# Designing a nanobody against the protease Prp

The target is the ribosomal processing cysteine protease Prp from Petrotogaceae.

Target sequence: MIKVSFNLKKREIEIKGHANFDEYGKDIVCSAVSVLTQFIAEIVKSEKVGKYIKKDGYLKINWSKDEMIDKLANYLYYALISIEESYPDNLKVEVNSK

Starting nanobody, numbered sequentially along the chain: QVQLVESGGGMVQPGGSLRLSCAASGFRIYRFGMSWVRRAPGKGPEWVSTIEVGNGDTYYADSVKGRFTISRDNAKNTLYLQMNSLKPEDTALYYCARDPSIRSGGYEYDYWGQGTQVTVSS

Folding the sequences together gives this model.
Amino acid sequence: MIKVSFNLKKREIEIKGHANFDEYGKDIVCSAVSVLTQFIAEIVKSEKVGKYIKKDGYLKINWSKDEMIDKLANYLYYALISIEESYPDNLKVEVNSK
Amino acid sequence: QVQLVESGGGMVQPGGSLRLSCAASGFRIYRFGMSWVRRAPGKGPEWVSTIEVGNGDTYYADSVKGRFTISRDNAKNTLYLQMNSLKPEDTALYYCARDPSIRSGGYEYDYWGQGTQVTVSS
């Protein structure tokens, strides 16, 4: 189970865990989530508007106020809930507002 | 197709109560920020209340705070506005609106309902 938590008041995205996906399917949920989230992480770093912490099975992205990254985070959210709808046992997407 | 359909409006006396409903289709209501906005005769739109995506934190305009309660029923995919202690100043066409931003305070609504009329008079 991959869990993705958005807190856009704090401008933070946190990704934890691994998909418990059948090896026959090659863990496609983990790959899709990793590509989408790492893409945002690299933009945040390259634009010098924040940073990310990456460990095995863990990614946390933080950024300062930035209109482009705020929009990208919003698009990422909707992309991930589309994946969650197809694979609800493998991905959980949450939004925290506190 | 995204649709929002308001209902529950009507005529009430001052001090009365009404519960407005907004039935949503084409999307899951808990995945978006949702707001109530009202338009009084001869006036522009006035924000009334918002329920945020996620944990469902709620916010109210000062003019309705303590009298109105926004809520949602995720199983019925419906947004509600419970209006108590109604005043003549609450007379307006009430709309529900969808906020595509998951940040608090976005308030650029991409879909609106047709509205339901609330009339408060003696």
């Amino acid at each position: 189970m991959i869990k993705v938590s958005f807190n856009l008041k704090k401008r933070e995205i946190e990704i934890k865990g691994h998909a418990n996906f059948d090896e026959y399917g090659k863990d496609i949920v983990c790959s899709a989530v990793s590509v989408l989230t790492q893409f945002i992480a690299e933009i945040v770093k390259s634009e010098k508007v924040g940073k990310y912490i990456k460990k095995d099975g863990y990614l946390k992205i933080n950024w300062s106020k930035d209109e482009m990254i705020d929009k990208l985070a919003n698009y990422l959210y909707y992309a991930l809930i589309s994946i969650e709808e197809s694979y609800p046992d493998n991905l959980k997407v949450e939004v925290n507002s506190k | 197709q995204v649709q929002l359909v308001e209902s529950g409006g009507g005529m009430v006396q001052p001090g009365g109560s009404l519960r407005l409903s907004c039935a949503a289709s084409g999307f899951r209501i808990y995945r978006f920020g949702m707001s109530w906005v009202r338009r009084a005769p001869g006036k522009g739109p006035e924000w009334v209340s918002t329920i945020e995506v996620g944990n469902g934190d709620t916010y109210y305009a000062d003019s309705v705070k303590g009298r109105f309660t926004i809520s949602r029923d995720n199983a019925k995919n419906t947004l509600y506005l419970q209006m108590n202690s109604l005043k003549p100043e609450d007379t307006a066409l009430y709309y529900c609106a969808r906020d595509p931003s998951i940040r608090s305070g976005g308030y650029e609504y991409d879909y609106w309902g047709q509205g339901t009329q609330v009339t408060v008079s003696s």

All structures and changes in binding described here are computed predictions, not measurements.

## The middle of CDR3

What do the binder substitutions S101V and I102F do to target engagement? They are predicted to make it far stronger. The starting design has no reliable pose, whereas the mutant sets F102 among target F6, L8, R11, W63, D70, A73 and N74. Binder V101 rests against target L8 and Y77, and both new residues hydrogen-bond through their backbones to target N74. Burying nonpolar surface probably helps, though neither substitution is tested alone. This mutant becomes the baseline.

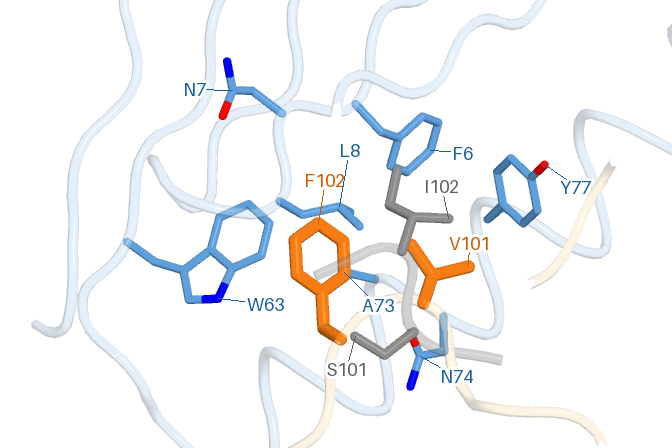
S101V and I102F near target F6, L8, W63, N74 and Y77, with the old binder laid onto the new pose (old side chains gray, new ones orange, target residues blue). Dashes in these pictures mark polar contacts in a single prediction; the text goes by what most predictions agree on, which may be fewer bonds.

## CDR1 and CDR2 alongside CDR3

Is it true that R31K with V101S would leave binding unaffected? No, predicted binding drops sharply. In the baseline, binder R31 forms a salt bridge with target E84 and hydrogen bonds with target Y77 and V93. The mutant cannot be placed reliably, despite retaining F102. Lysine lacks arginine's branched set of donors, and serine removes valine's nonpolar surface, so either could contribute.

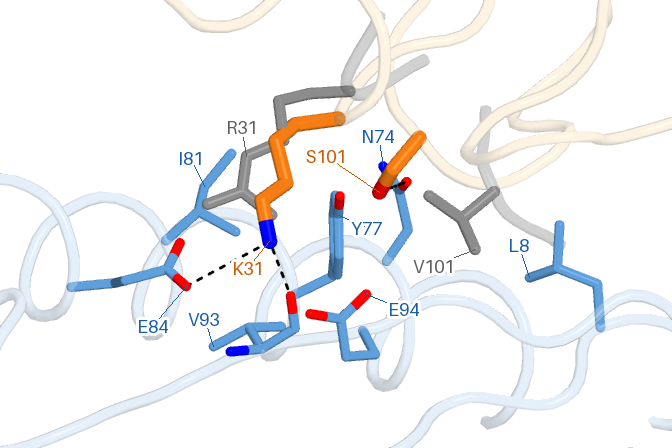
R31K and V101S with target L8, N74, Y77, E84 and V93.

Are R31F and S104Y a help, a hindrance or neither? They are a large hindrance in the prediction. Binder F31 lies against target I81 and E85 but gives up the bonds to target E84 and V93. Binder Y104 contacts target E67, D70 and K71 without serine's hydrogen bond to D70. Extra packing seems a poor exchange for these polar bonds.

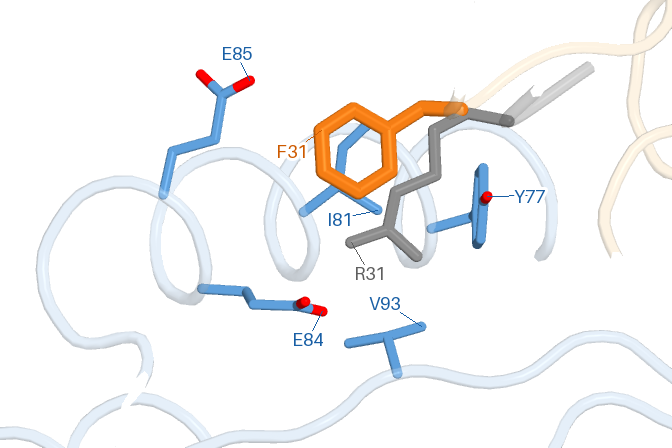
R31F with target Y77, I81, E84, E85 and V93.

Does the mutant carrying G54F and R103L outperform the baseline? No, it is predicted to fall far short. Binder F54 presses against target V95, which glycine only grazes. Binder L103 meets target K71 in place of arginine's faint contacts with target R11, K65 and D70. Packing increases, so the contacts do not explain the decline.

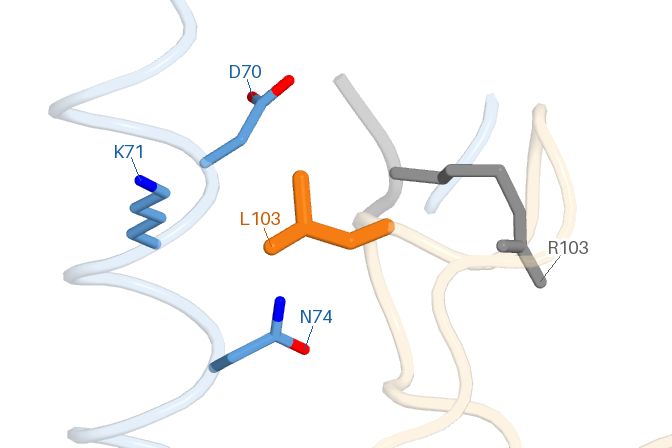
R103L with target D70, K71 and N74.

## CDR3 along the target's helix

Is the mutant with P100R and F102Y worse at binding than the baseline? Yes, far worse, as modelled. Where proline only brushes target N74 and Y78, binder R100 hydrogen-bonds to target S82 and forms a salt bridge with target E85. The pose shifts, however, and binder Y102 contacts only target K71 and N74. The new bonds apparently cannot make up for leaving phenylalanine's pocket.

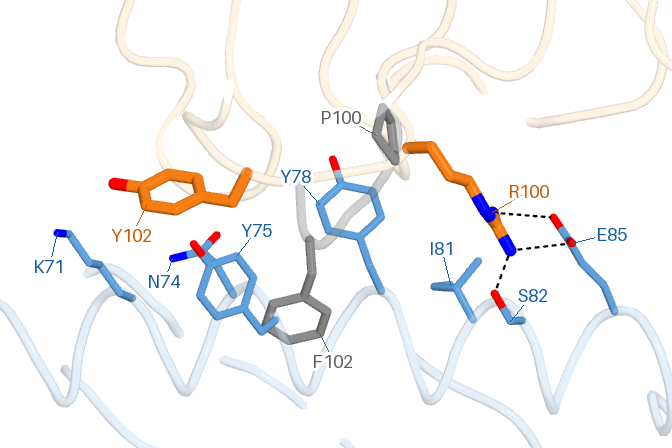
P100R and F102Y with target K71, N74, S82 and E85, the old binder laid onto the new pose.

What would you expect F102H and D110N to do to binding strength? They are expected to weaken it greatly. No dependable pose remains. Histidine is smaller and more polar than phenylalanine, which may suit the pocket around target F6, L8 and W63 poorly. Asparagine might also alter the hydrogen bond from binder D110 to target Y78.

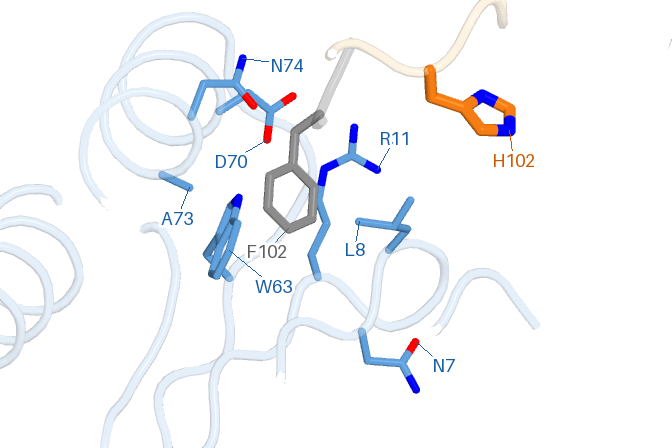
F102H laid onto the earlier pose, with target L8, R11, W63 and N74.

What follows for target engagement from P100L and D110G? Predicted engagement weakens. Binder L100 only skims target N74 and Y78, as proline does, while binder G110 loses the hydrogen bond to target Y78. That loss is a plausible cause, although both substitutions could also loosen the loop.

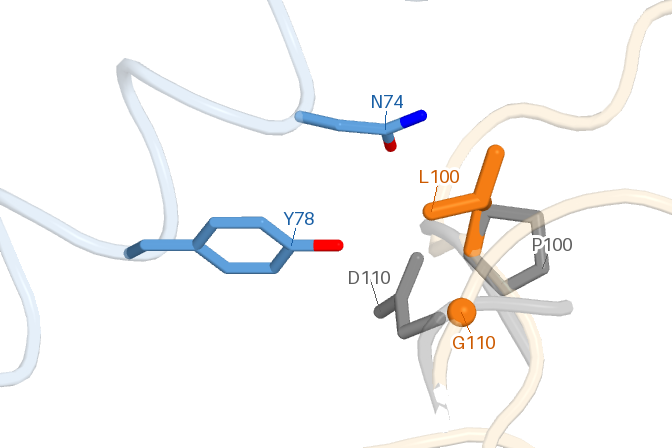
P100L and D110G with target N74 and Y78.

Would V101Y with S104H leave binding unchanged? No, computed binding falls steeply. Binder Y101 loses valine's packing against target L8 and Y77, and binder H104 keeps neither of serine's contacts with target E67 and D70. Binder F32 also parts from target Y77. The larger rings may not fit where the small side chains sit.

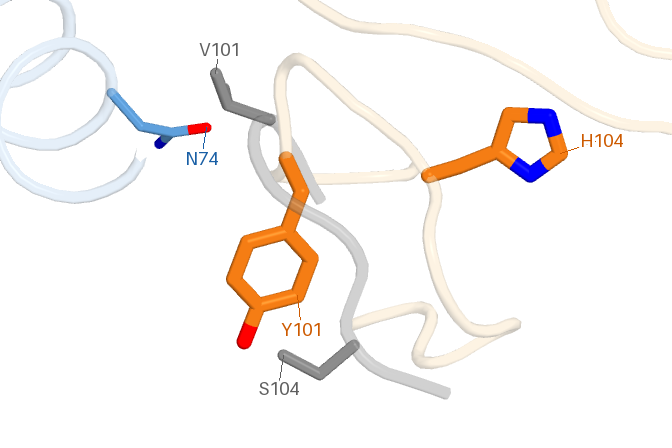
V101Y and S104H with target N74, the old binder laid onto the new pose.

## CDR1 and the CDR3 tip

What is the verdict on R31H with F102I: help, hindrance or neither? The pair is a major predicted hindrance. Binder H31 keeps the backbone bond to target Y77 but loses the links to target E84 and V93. Binder I102 keeps its backbone bond to target N74, yet packs against only target W63 and D70. Both arginine's reach and phenylalanine's broad ring are probably missed.

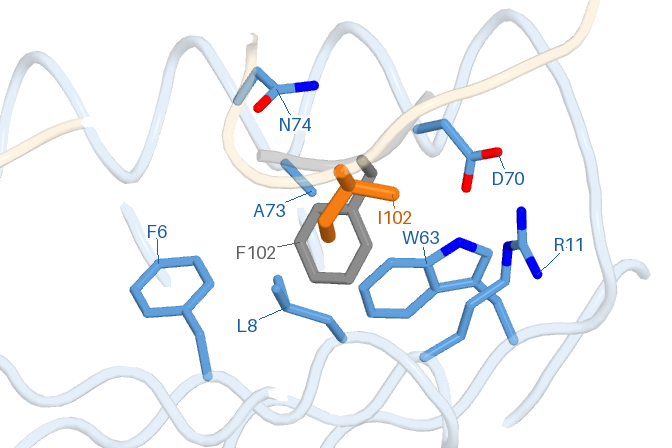
F102I with target F6, L8, R11, W63, D70, A73 and N74.

Is it fair to say that F32Y with F102Y outperforms the baseline? No, it is predicted to underperform. Binder F32 lies against target Y77, Y78 and I81, and tyrosine loses the first of these. Binder Y102 stays in the pocket and even adds a hydrogen bond to the backbone of target N7. Burying a hydroxyl may cost more than that bond returns, or the lost packing may be responsible.

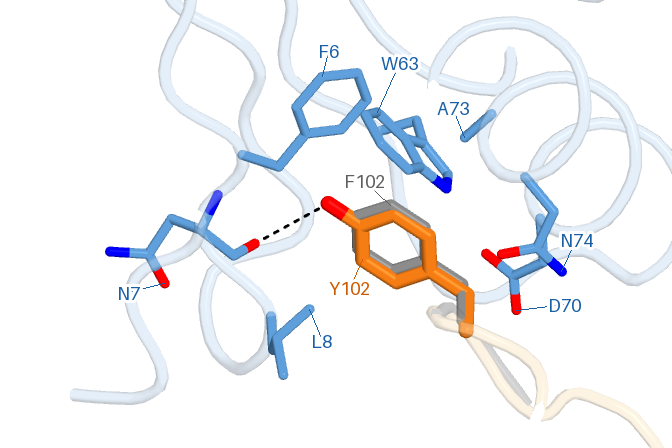
F102Y with target F6, N7, L8, W63 and N74.

Do V101T and R103L make a worse binder than the baseline? Yes, predicted binding is worse. The pose shifts, and binder L103 takes over valine's contacts with target L8, N74 and Y77, leaving binder T101 hardly engaged. Binder F32 loses target Y77 and I81, and binder F102 loses target F6. The rearrangement seems to unseat both aromatic side chains in part.

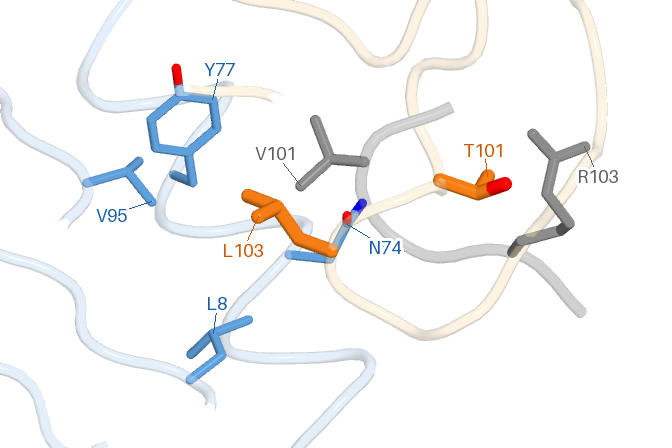
V101T and R103L with target L8, N74, Y77 and V95, the old binder laid onto the new pose.

How would you expect F32Y and F102P to affect binding? They are predicted to weaken it severely. The mutant has no trustworthy pose. Proline can neither match phenylalanine's reach into the pocket nor donate a backbone hydrogen bond, making it a likely contributor, though F32Y may add to the loss.

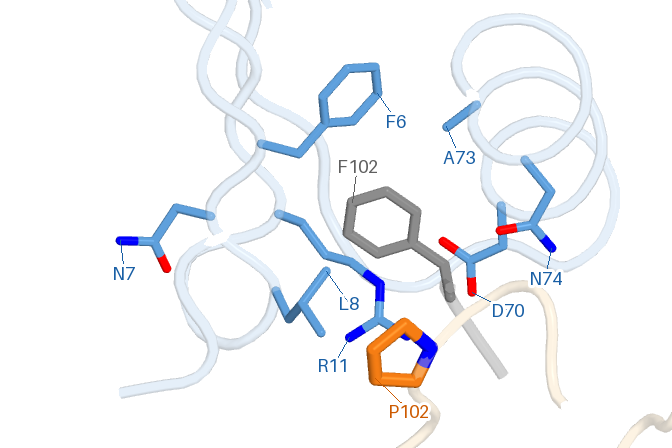
F102P laid onto the earlier pose, with target F6, L8, R11 and N74.

What is the consequence of F32W and S104G for engagement? Modelled engagement is much weaker. Binder W32 keeps target Y78 and I81 but, like tyrosine, loses target Y77. Binder G104 has no hydroxyl to bond with target D70 and scarcely reaches target E67. The fit at these positions appears to depend on precise shape.

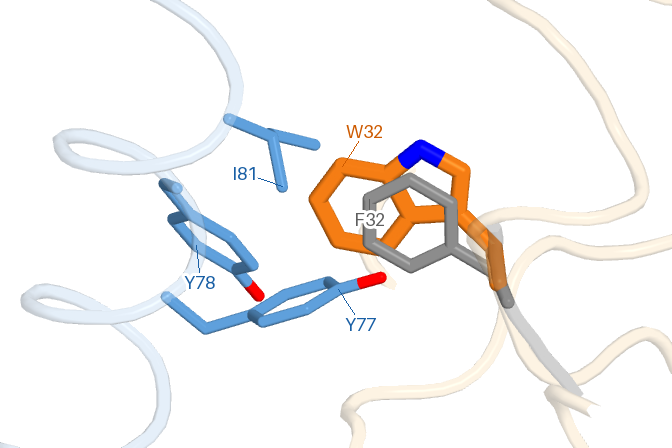
F32W with target Y77, Y78 and I81.

## CDR2 and the flanks of binder F102

Is binding unaffected by E52H with S104K? No, it drops a long way in the prediction. Binder H52 loses glutamate's hydrogen bond to target S97. Binder K104 trades the hydrogen bond to target D70 for a salt bridge with target E67, but also comes close to target K71. Repulsion between the lysines may offset the new bridge.

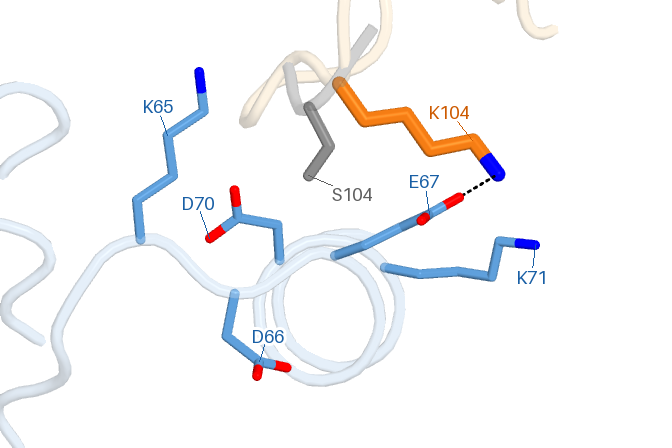
S104K with target K65, D66, E67, D70 and K71.

Do E52A and R98K help, hinder or do neither? They hinder predicted binding. Alanine at binder position 52 also loses the hydrogen bond to target S97, and binder K98 gives up arginine's slight contact with target Y78. Elsewhere, binder R31 loses its bond to target V93, while binder S104 gains bonds to target K65 and D66. Both mutants at position 52 suggest that glutamate's bond is useful, but neither isolates it.

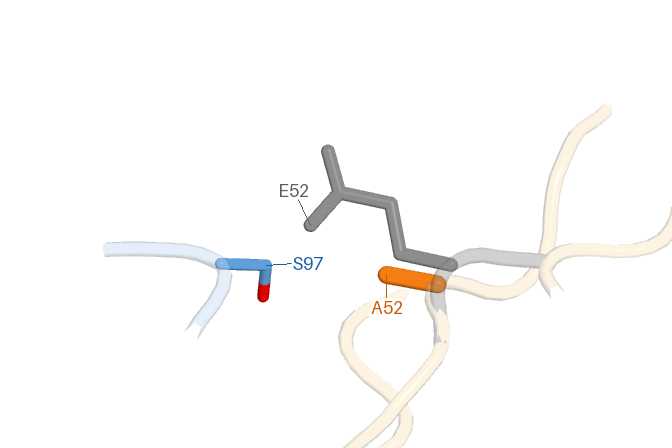
E52A with target S97.

Does the mutant with V101P and R103K outperform the baseline? Yes, it is predicted to bind better. Binder P101 rests against target N74 and Y77, giving up valine's contact with target L8 and its backbone bond to N74. Binder K103 makes a backbone hydrogen bond to target R11, which arginine only grazes. Binder R31 gains contact with target I81, while binder N55 loses its bond to target S97. Proline may hold the loop in a favorable shape, but the effects of the two substitutions cannot be separated. Both join the baseline.

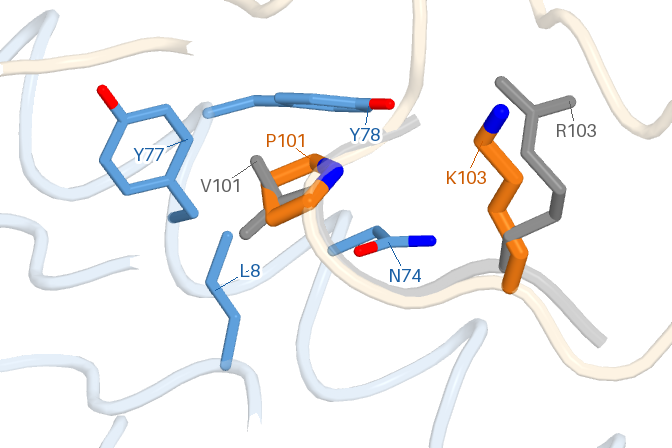
V101P and R103K with target L8, N74, Y77 and Y78.

## The whole interface

The best design carries S101P, I102F and R103K relative to the start. It is predicted to bind far better than the starting nanobody, and its interface is modelled with confidence.

Final sequence: QVQLVESGGGMVQPGGSLRLSCAASGFRIYRFGMSWVRRAPGKGPEWVSTIEVGNGDTYYADSVKGRFTISRDNAKNTLYLQMNSLKPEDTALYYCARDPPFKSGGYEYDYWGQGTQVTVSS

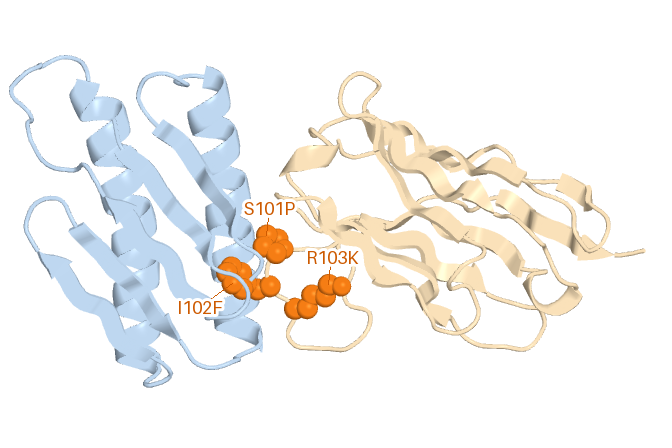
The final complex, with the target pale blue, the binder pale orange and the side chains that differ from the start as orange spheres.

The predictions favor phenylalanine at binder position 102, filling the pocket around target F6, L8, W63 and A73. Beside it, they favor a compact nonpolar residue at 101, either valine or, best of those tried, proline paired with lysine at 103. A small serine at binder position 104 supplies a hydrogen bond to target D70, and aspartate at 110 supplies one to target Y78.

In CDR1, they favor arginine at 31 to reach target E84 and V93, and phenylalanine at 32 to cover target Y77, Y78 and I81. In CDR2, binder E52 bonds to target S97. Binder V53 meets target V95 and binder D57 pairs with target K98, though neither is varied here.

Since the substitutions come in pairs, the cautions are inferences. The predictions argue against polar or nonaromatic replacements for binder F102, larger rings at 32, bulky residues at 101 or 104, and removing the polar bonds made at 31, 52, 104 and 110. A new contact is generally a poor trade when it disturbs these existing ones.